User: How does a nanobody grip a surface where aromatic and other nonpolar side chains lie among charged groups and exposed backbone? The target is a beta/gamma crystallin 'Greek key' domain-containing protein from the Brucella/Ochrobactrum group.

Target sequence: MNRQLLGLSLFFIGSQMACPAVAADRLFAQATETDDELKQLFNQTGDICLHSISHDVQIVVACASMRIYGVALNERDWCYGHRDEPNAQMDWHRCDASSERFSLDKLVDVGM

Starting nanobody, numbered sequentially along its chain: EVQLVESGGGLVQAGGSLRLSCVASGITSSLLFAAWYRQPPGNERDWVATIFGDRTNYADSVKGRFTVSRDNAKNTLYLQMNSLEPEDTATYYCWDFRSFIWGQGTLVTVSS

Co-folded model of the target and the binder:
Amino acid sequence: MNRQLLGLSLFFIGSQMACPAVAADRLFAQATETDDELKQLFNQTGDICLHSISHDVQIVVACASMRIYGVALNERDWCYGHRDEPNAQMDWHRCDASSERFSLDKLVDVGM
Amino acid sequence: EVQLVESGGGLVQAGGSLRLSCVASGITSSLLFAAWYRQPPGNERDWVATIFGDRTNYADSVKGRFTVSRDNAKNTLYLQMNSLEPEDTATYYCWDFRSFIWGQGTLVTVSS
Repeated sequence: MNRQLLGLSLFFIGSQMACPAVAADRLFAQATETDDELKQLFNQTGDICLHSISHDVQIVVACASMRIYGVALNERDWCYGHRDEPNAQMDWHRCDASSERFSLDKLVDVGM
Repeated sequence: EVQLVESGGGLVQAGGSLRLSCVASGITSSLLFAAWYRQPPGNERDWVATIFGDRTNYADSVKGRFTVSRDNAKNTLYLQMNSLEPEDTATYYCWDFRSFIWGQGTLVTVSS
């Protein structure tokens, strides 16, 4: 009887759900914004951040916010920029090994 | 180690043209979110132009005269400056959003 447990092999799904690195790295797992809402927030704050060099608190907040939204999108497997194909990735794409990512290591720049 | 190095500044007559370059090295940044700023002598640093993915934006004072562009293969941001005026005299800086790094600047002097 070699009809063995082929039906049981379909239950490998449980193994894939044990991806601890994803669960450990998610700062915004409980956030309710949609992916499109986060992309819009990224663009809105980016427009403010990148149109002025000002020490005004509003600009500093916009730059920090843009970075935070970028990290939230990275957590949802959305990336922007591609180290290996710099001409090809001018929009949000599903992250891969060569995708560029945002970081929270430094949120504010007091300027020169 | 991330560095931005501006070049191409110098003395030019009014009505002339210059092309500034900003080369990124070290931690790879695609310069997808970057800007040109300038600081006139004795004044605050002003925004000049932004590249934001495949979008570009310009300050009103330079629109139609300046063009920002990017060469992804060289990891280089350019500022083409045409129809230069004495009011364009400044130290020009590039800024990378992802790294928060500023360049050291390149001086442009426009004589009347």

Expert: It has to cover nonpolar surface while finding partners for the polar groups it buries. Every structure here is modeled, so each effect on binding is a prediction rather than a measurement. Each trial is made on the incumbent, the best design so far, and compared with it.

User: What happens with T50R and R55L in the binder's CDR2?

Expert: T50 rests against target L50 and hydrogen-bonds to its backbone, while R55 forms a salt bridge with target D47. The pair is predicted to bind far worse. No reliable binding arrangement emerges. Crowding by arginine or loss of the salt bridge could be responsible.

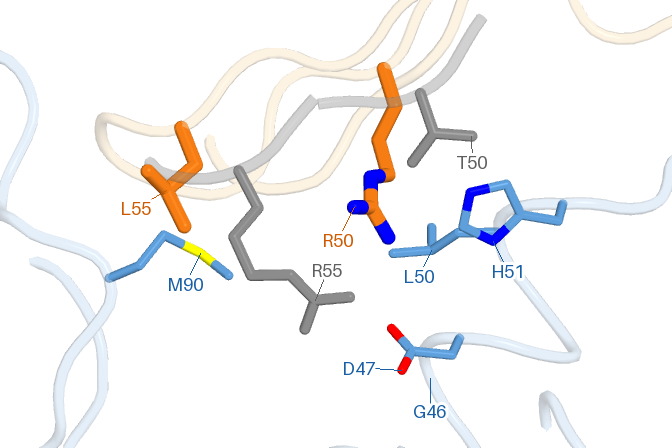
T50R and R55L near target D47, L50 and H51, with old side chains in gray, new ones in orange and target residues in blue. The close-ups each come from a single predicted structure, whose polar contacts are dashed; the description keeps to bonds found in a majority of the models.

User: What about F52V?

Expert: F52, also in CDR2, lies against target F42, N43, G46, L50 and M66. The calculation strongly disfavors this replacement and leaves the complex uncertain. Valine is nonpolar too, but probably too short to span this patch.

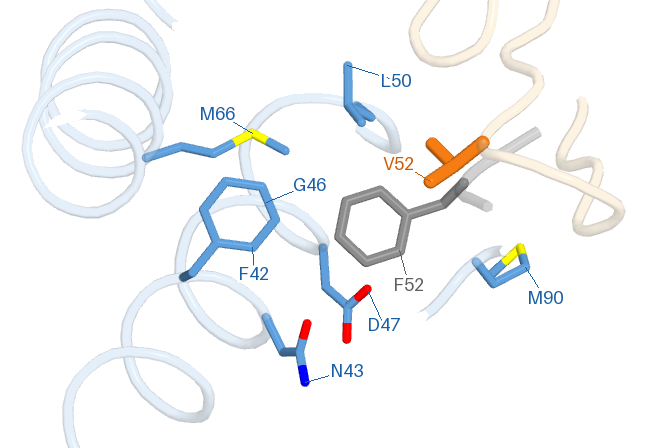
F52V beside target F42, N43, G46, L50 and M66.

User: And F33L with R55K?

Expert: F33 in CDR1 meets target F42, M66, Y80 and F102, and R55 pairs with target D47. Together the replacements are expected to hurt greatly, and the binder cannot be placed reliably. Both keep their chemical class, which suggests that shape or reach matters at one or both positions.

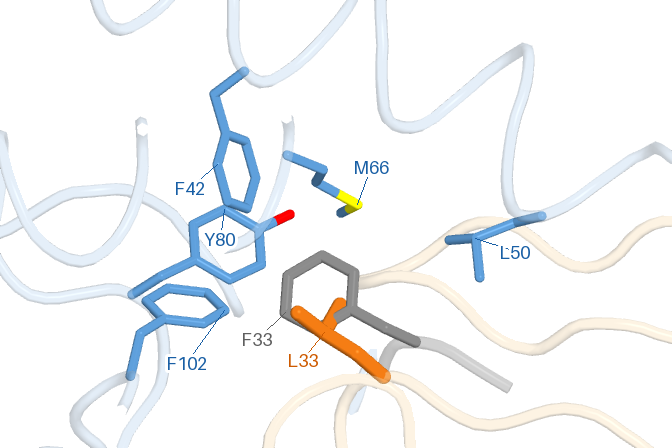
F33L among target F42, M66, Y80 and F102.

User: How does S30P fare?

Expert: S30 in CDR1 hydrogen-bonds to target E100. Proline is favored by the calculation, and this design becomes the incumbent. P30 makes no lasting target contact, though binder T50 now touches target H51. Proline restricts the backbone, so it may hold the loop in a useful shape.

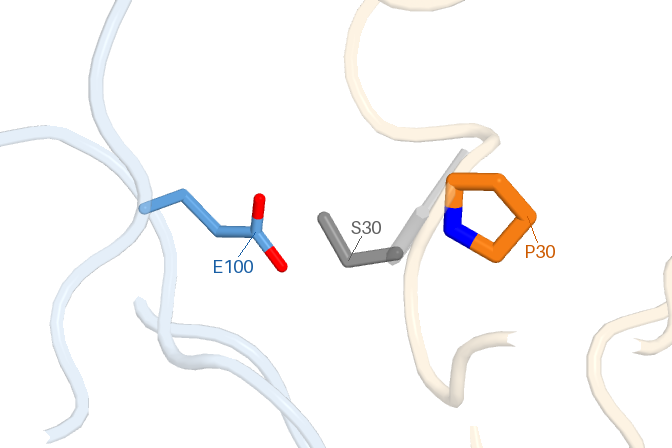
S30P near target E100.

User: What does N57A do?

Expert: In the incumbent, N57 of CDR2 leans on target H51. The alanine variant is predicted to bind much worse and yields no dependable complex. A methyl group may lack the reach and polarity to partner the histidine ring.

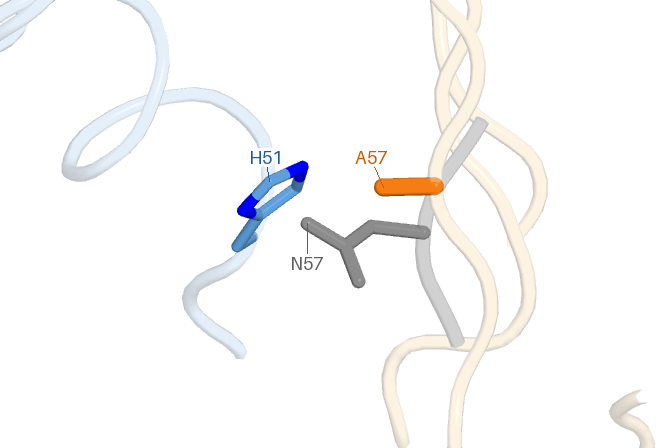
N57A beside target H51.

User: Suppose L32F and F100L come together?

Expert: L32 in CDR1 touches target Y80 and M90, while F100 in CDR3 covers target R67 and the stretch from K106 to D109. Predicted binding is about the same, so the incumbent stays. F32 adds target G81, and L100 keeps only K106. Binder R98 gains a backbone hydrogen bond to target R67 but stops pressing on target E100. The gains and losses may cancel.

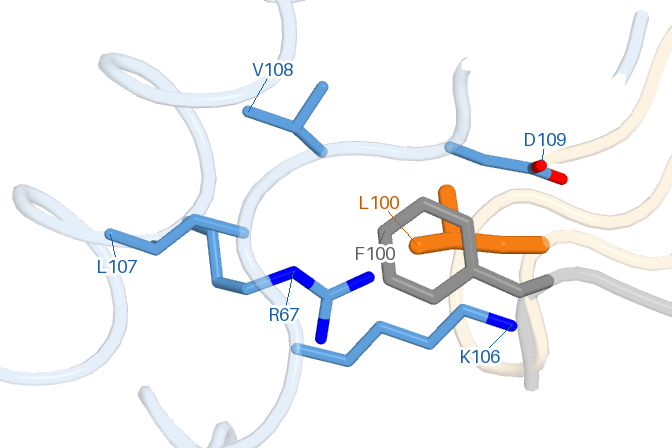
F100L near target R67 and K106 through D109.

User: What about T28R with F97L?

Expert: T28 in CDR1 grazes target R83. F97 in CDR3 nestles among target C49, C63, M66, R67 and F102, with a backbone hydrogen bond to R67. This combination is expected to hurt. R28 only brushes target R83 and E100, while L97 touches target C49, L50 and M66 and loses the hydrogen bond. The missing ring is a plausible cause, although R28 could contribute.

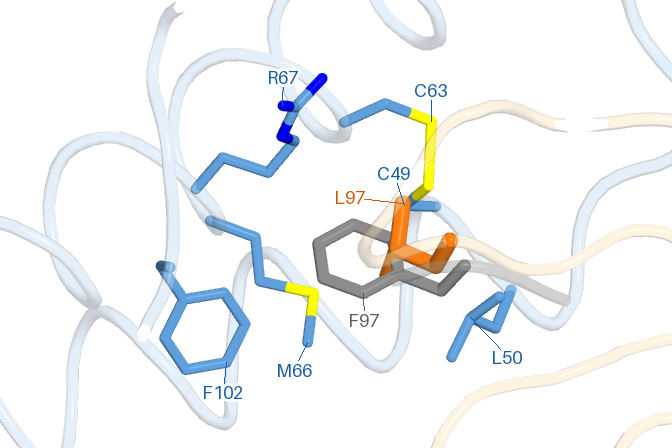
F97L among target C49, L50, C63, M66, R67 and F102.

User: How about F52S?

Expert: The binder's ring here covers target F42, G46, L50 and M66. Serine is heavily disfavored by the calculation, with no trustworthy placement of the binder. A small polar group probably leaves this largely nonpolar patch uncovered.

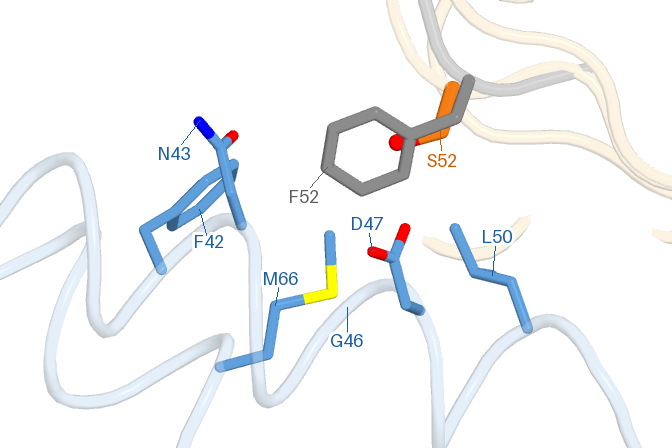
F52S facing target F42, G46, L50 and M66.

User: And T28D?

Expert: T28 makes only glancing contact with target R83. Little change in binding is predicted, and the replacement is not kept. D28 settles against R83 but also sits near the target's negative E100, so repulsion may offset attraction.

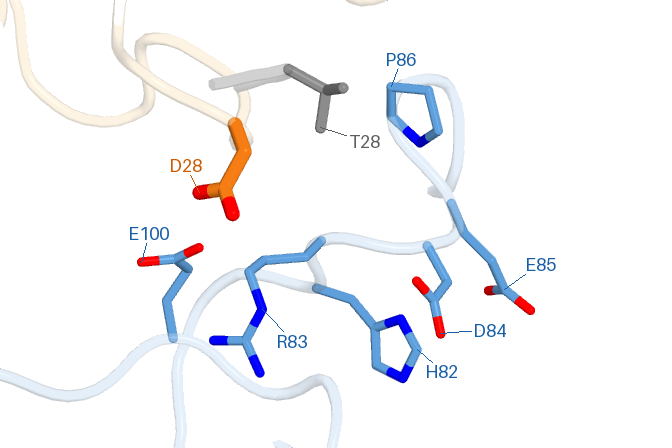
T28D near target R83 and E100.

User: What follows from D54F?

Expert: D54 in CDR2 just reaches target M90. The calculation has no real preference, so the incumbent stands. F54 does lie against M90, but more nonpolar contact at this spot seems to offer little.

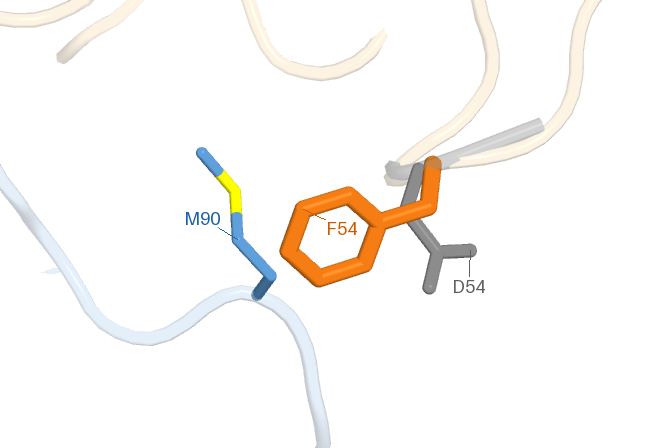
D54F beside target M90.

User: What about S29Q with N57L?

Expert: S29 in CDR1 has no regular target partner, and N57 contacts target H51. The design is predicted to bind far worse, and its binding geometry is unresolved. Given the alanine result, I suspect position 57, where leucine keeps roughly the size but loses the polarity. This trial cannot separate the replacements, though.

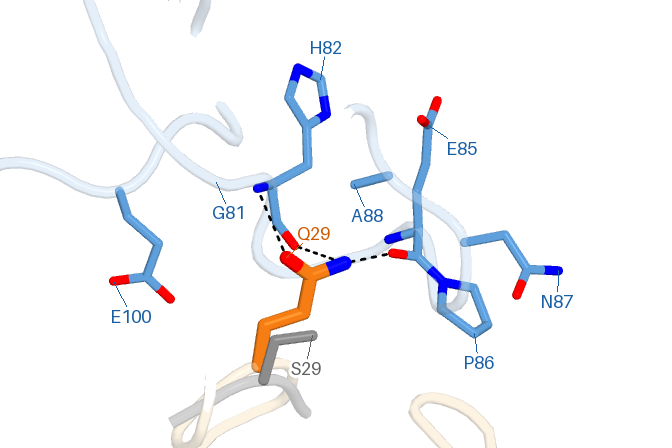
S29Q near target H82, E85, P86 and E100.

User: And F33M with N57S?

Expert: F33 sits in the cluster of target F42, M66, Y80 and F102, with N57 against target H51. These replacements are expected to hurt badly, and no convincing complex results. Methionine lacks a flat aromatic face and serine may be too short to reach the histidine, so either could be the cause.

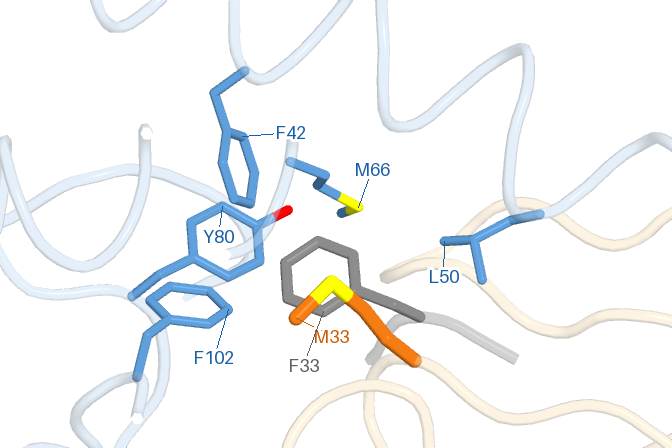
F33M among target F42, M66, Y80 and F102.

User: How do D54S and F100D fare?

Expert: D54 skims target M90, and F100 lies over target R67 and K106 through D109. The calculation strongly favors the pair, so both join P30 in the incumbent. S54 still only skims M90, D100 touches just K106, and binder R98 no longer rests on target E100. These reduced contacts do not explain the gain. Negative charge may suit the neighborhood of K106 and R67, but no salt bridge is modeled there, and removing the charge at binder position 54 could also matter.

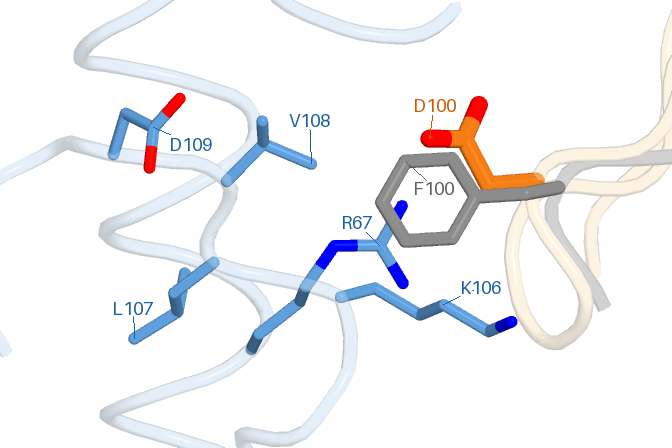
F100D near target R67 and K106 through D109.

User: What happens with R98Y and D100Y?

Expert: R98 in CDR3 hydrogen-bonds to the backbone of target Y80 and R101 and touches F102, while D100 meets target K106. The result is predicted to bind worse. Y98 loses the Y80 bond but engages target R67, R101 and F102. Y100 spreads over target R67, K106, V108 and D109 and bonds to the L107 backbone, and binder Y37 gains a bond to the backbone of target L50. Losing the aspartate's charge may outweigh these additions, though neither replacement is isolated.

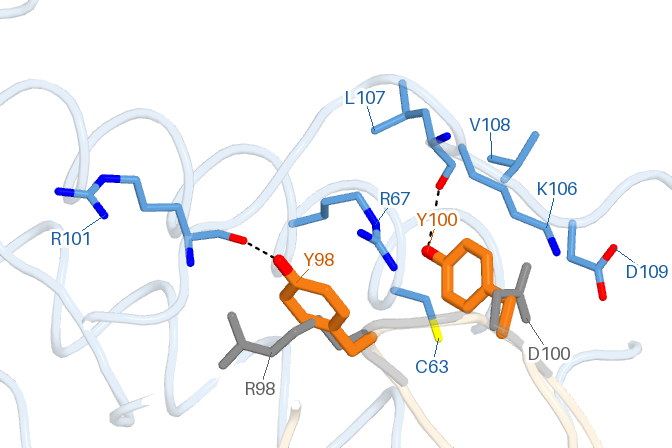
R98Y and D100Y near target R67, R101 and K106 through D109.

User: What about R55N with W95K?

Expert: R55 makes the salt bridge to target D47, and W95 in CDR3 covers target C49 and L50. This pair is strongly disfavored by the calculation. Neither new residue holds a target contact. Binder F97 also loses its packing against target R67 and F102, and D100 leaves target K106, despite new hydrogen bonds from binder Y37 and S54 to the target backbone. Removing an ion pair while placing charge by a nonpolar patch probably unsettles the interface.

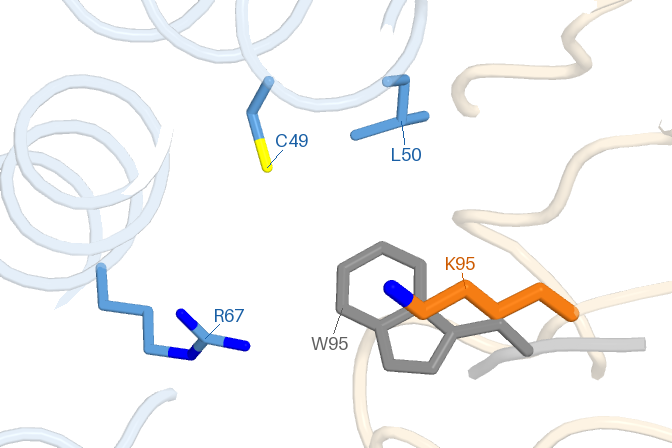
W95K beside target C49, L50 and R67.

User: And L32M with R98M?

Expert: L32 contacts target Y80 and M90, while R98 bonds to the backbone of target Y80 and R101 and leans on F102. The replacements are expected to help, and both enter the incumbent. M32 keeps its partners and adds target G81 and E100, whereas M98 retains only F102. Binder P30 and S54 pick up target E100 and A88, respectively, as binder F52 and N72 lose target N43 and N87. Flexible methionines may fit this surface more easily, but their separate contributions are unknown.

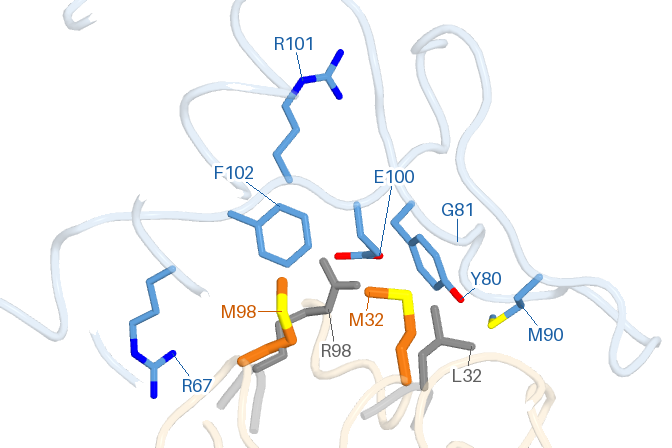
L32M and R98M near target Y80, G81, M90, E100 and F102.

User: What do S29Q and N57D do together?

Expert: S29 now grazes target R83, and N57 both touches and hydrogen-bonds to target H51. The variant is predicted to bind about as well, so the incumbent remains. Q29 reaches target E100, and D57 preserves both interactions with H51. Aspartate shares asparagine's shape and can accept a hydrogen bond, which may be why it is tolerated.

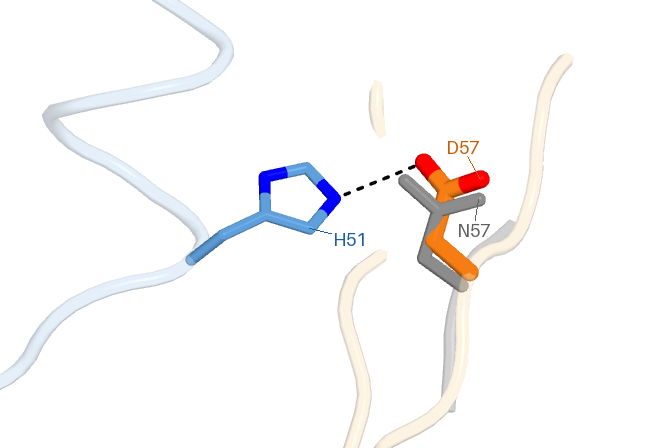
N57D beside target H51.

User: Which design comes out best overall?

Expert: The incumbent carrying S30P, L32M, D54S, R98M and F100D. It is predicted to bind far better than the starting nanobody, and its interface is modeled with confidence.

Its sequence: EVQLVESGGGLVQAGGSLRLSCVASGITSPLMFAAWYRQPPGNERDWVATIFGSRTNYADSVKGRFTVSRDNAKNTLYLQMNSLEPEDTATYYCWDFMSDIWGQGTLVTVSS

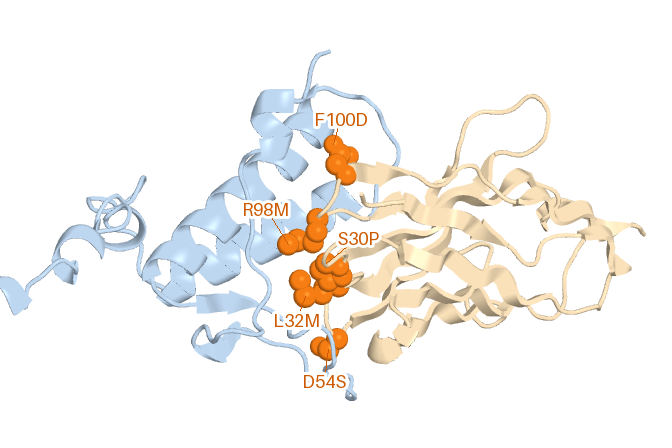
The whole final complex, with the target in pale blue, the binder in pale orange and side chains that differ from the start as orange spheres.

User: So what does this target want from a binder?

Expert: The predictions favor an aromatic core, with binder F33, F52, W95 and F97 covering the surface formed by target F42, C49, L50, M66, Y80 and F102. The evidence is cleanest for F52, since the others change only in paired replacements.

Beside that core, they favor well-matched polar partners on the binder: T50 for the backbone of target L50, R55 for target D47, and asparagine or aspartate at position 57 for target H51. Elsewhere in the binder's loops, they favor proline at 30, methionines at 32 and 98 together, and serine at 54 combined with aspartate at 100.

The calculations argue against shrinking the core rings, putting charge among them, or giving up the shape and polarity of position 57. Extra contact alone is a poor guide, since designs that introduce aromatic rings at binder positions 32, 54, 98 or 100 show no predicted gain.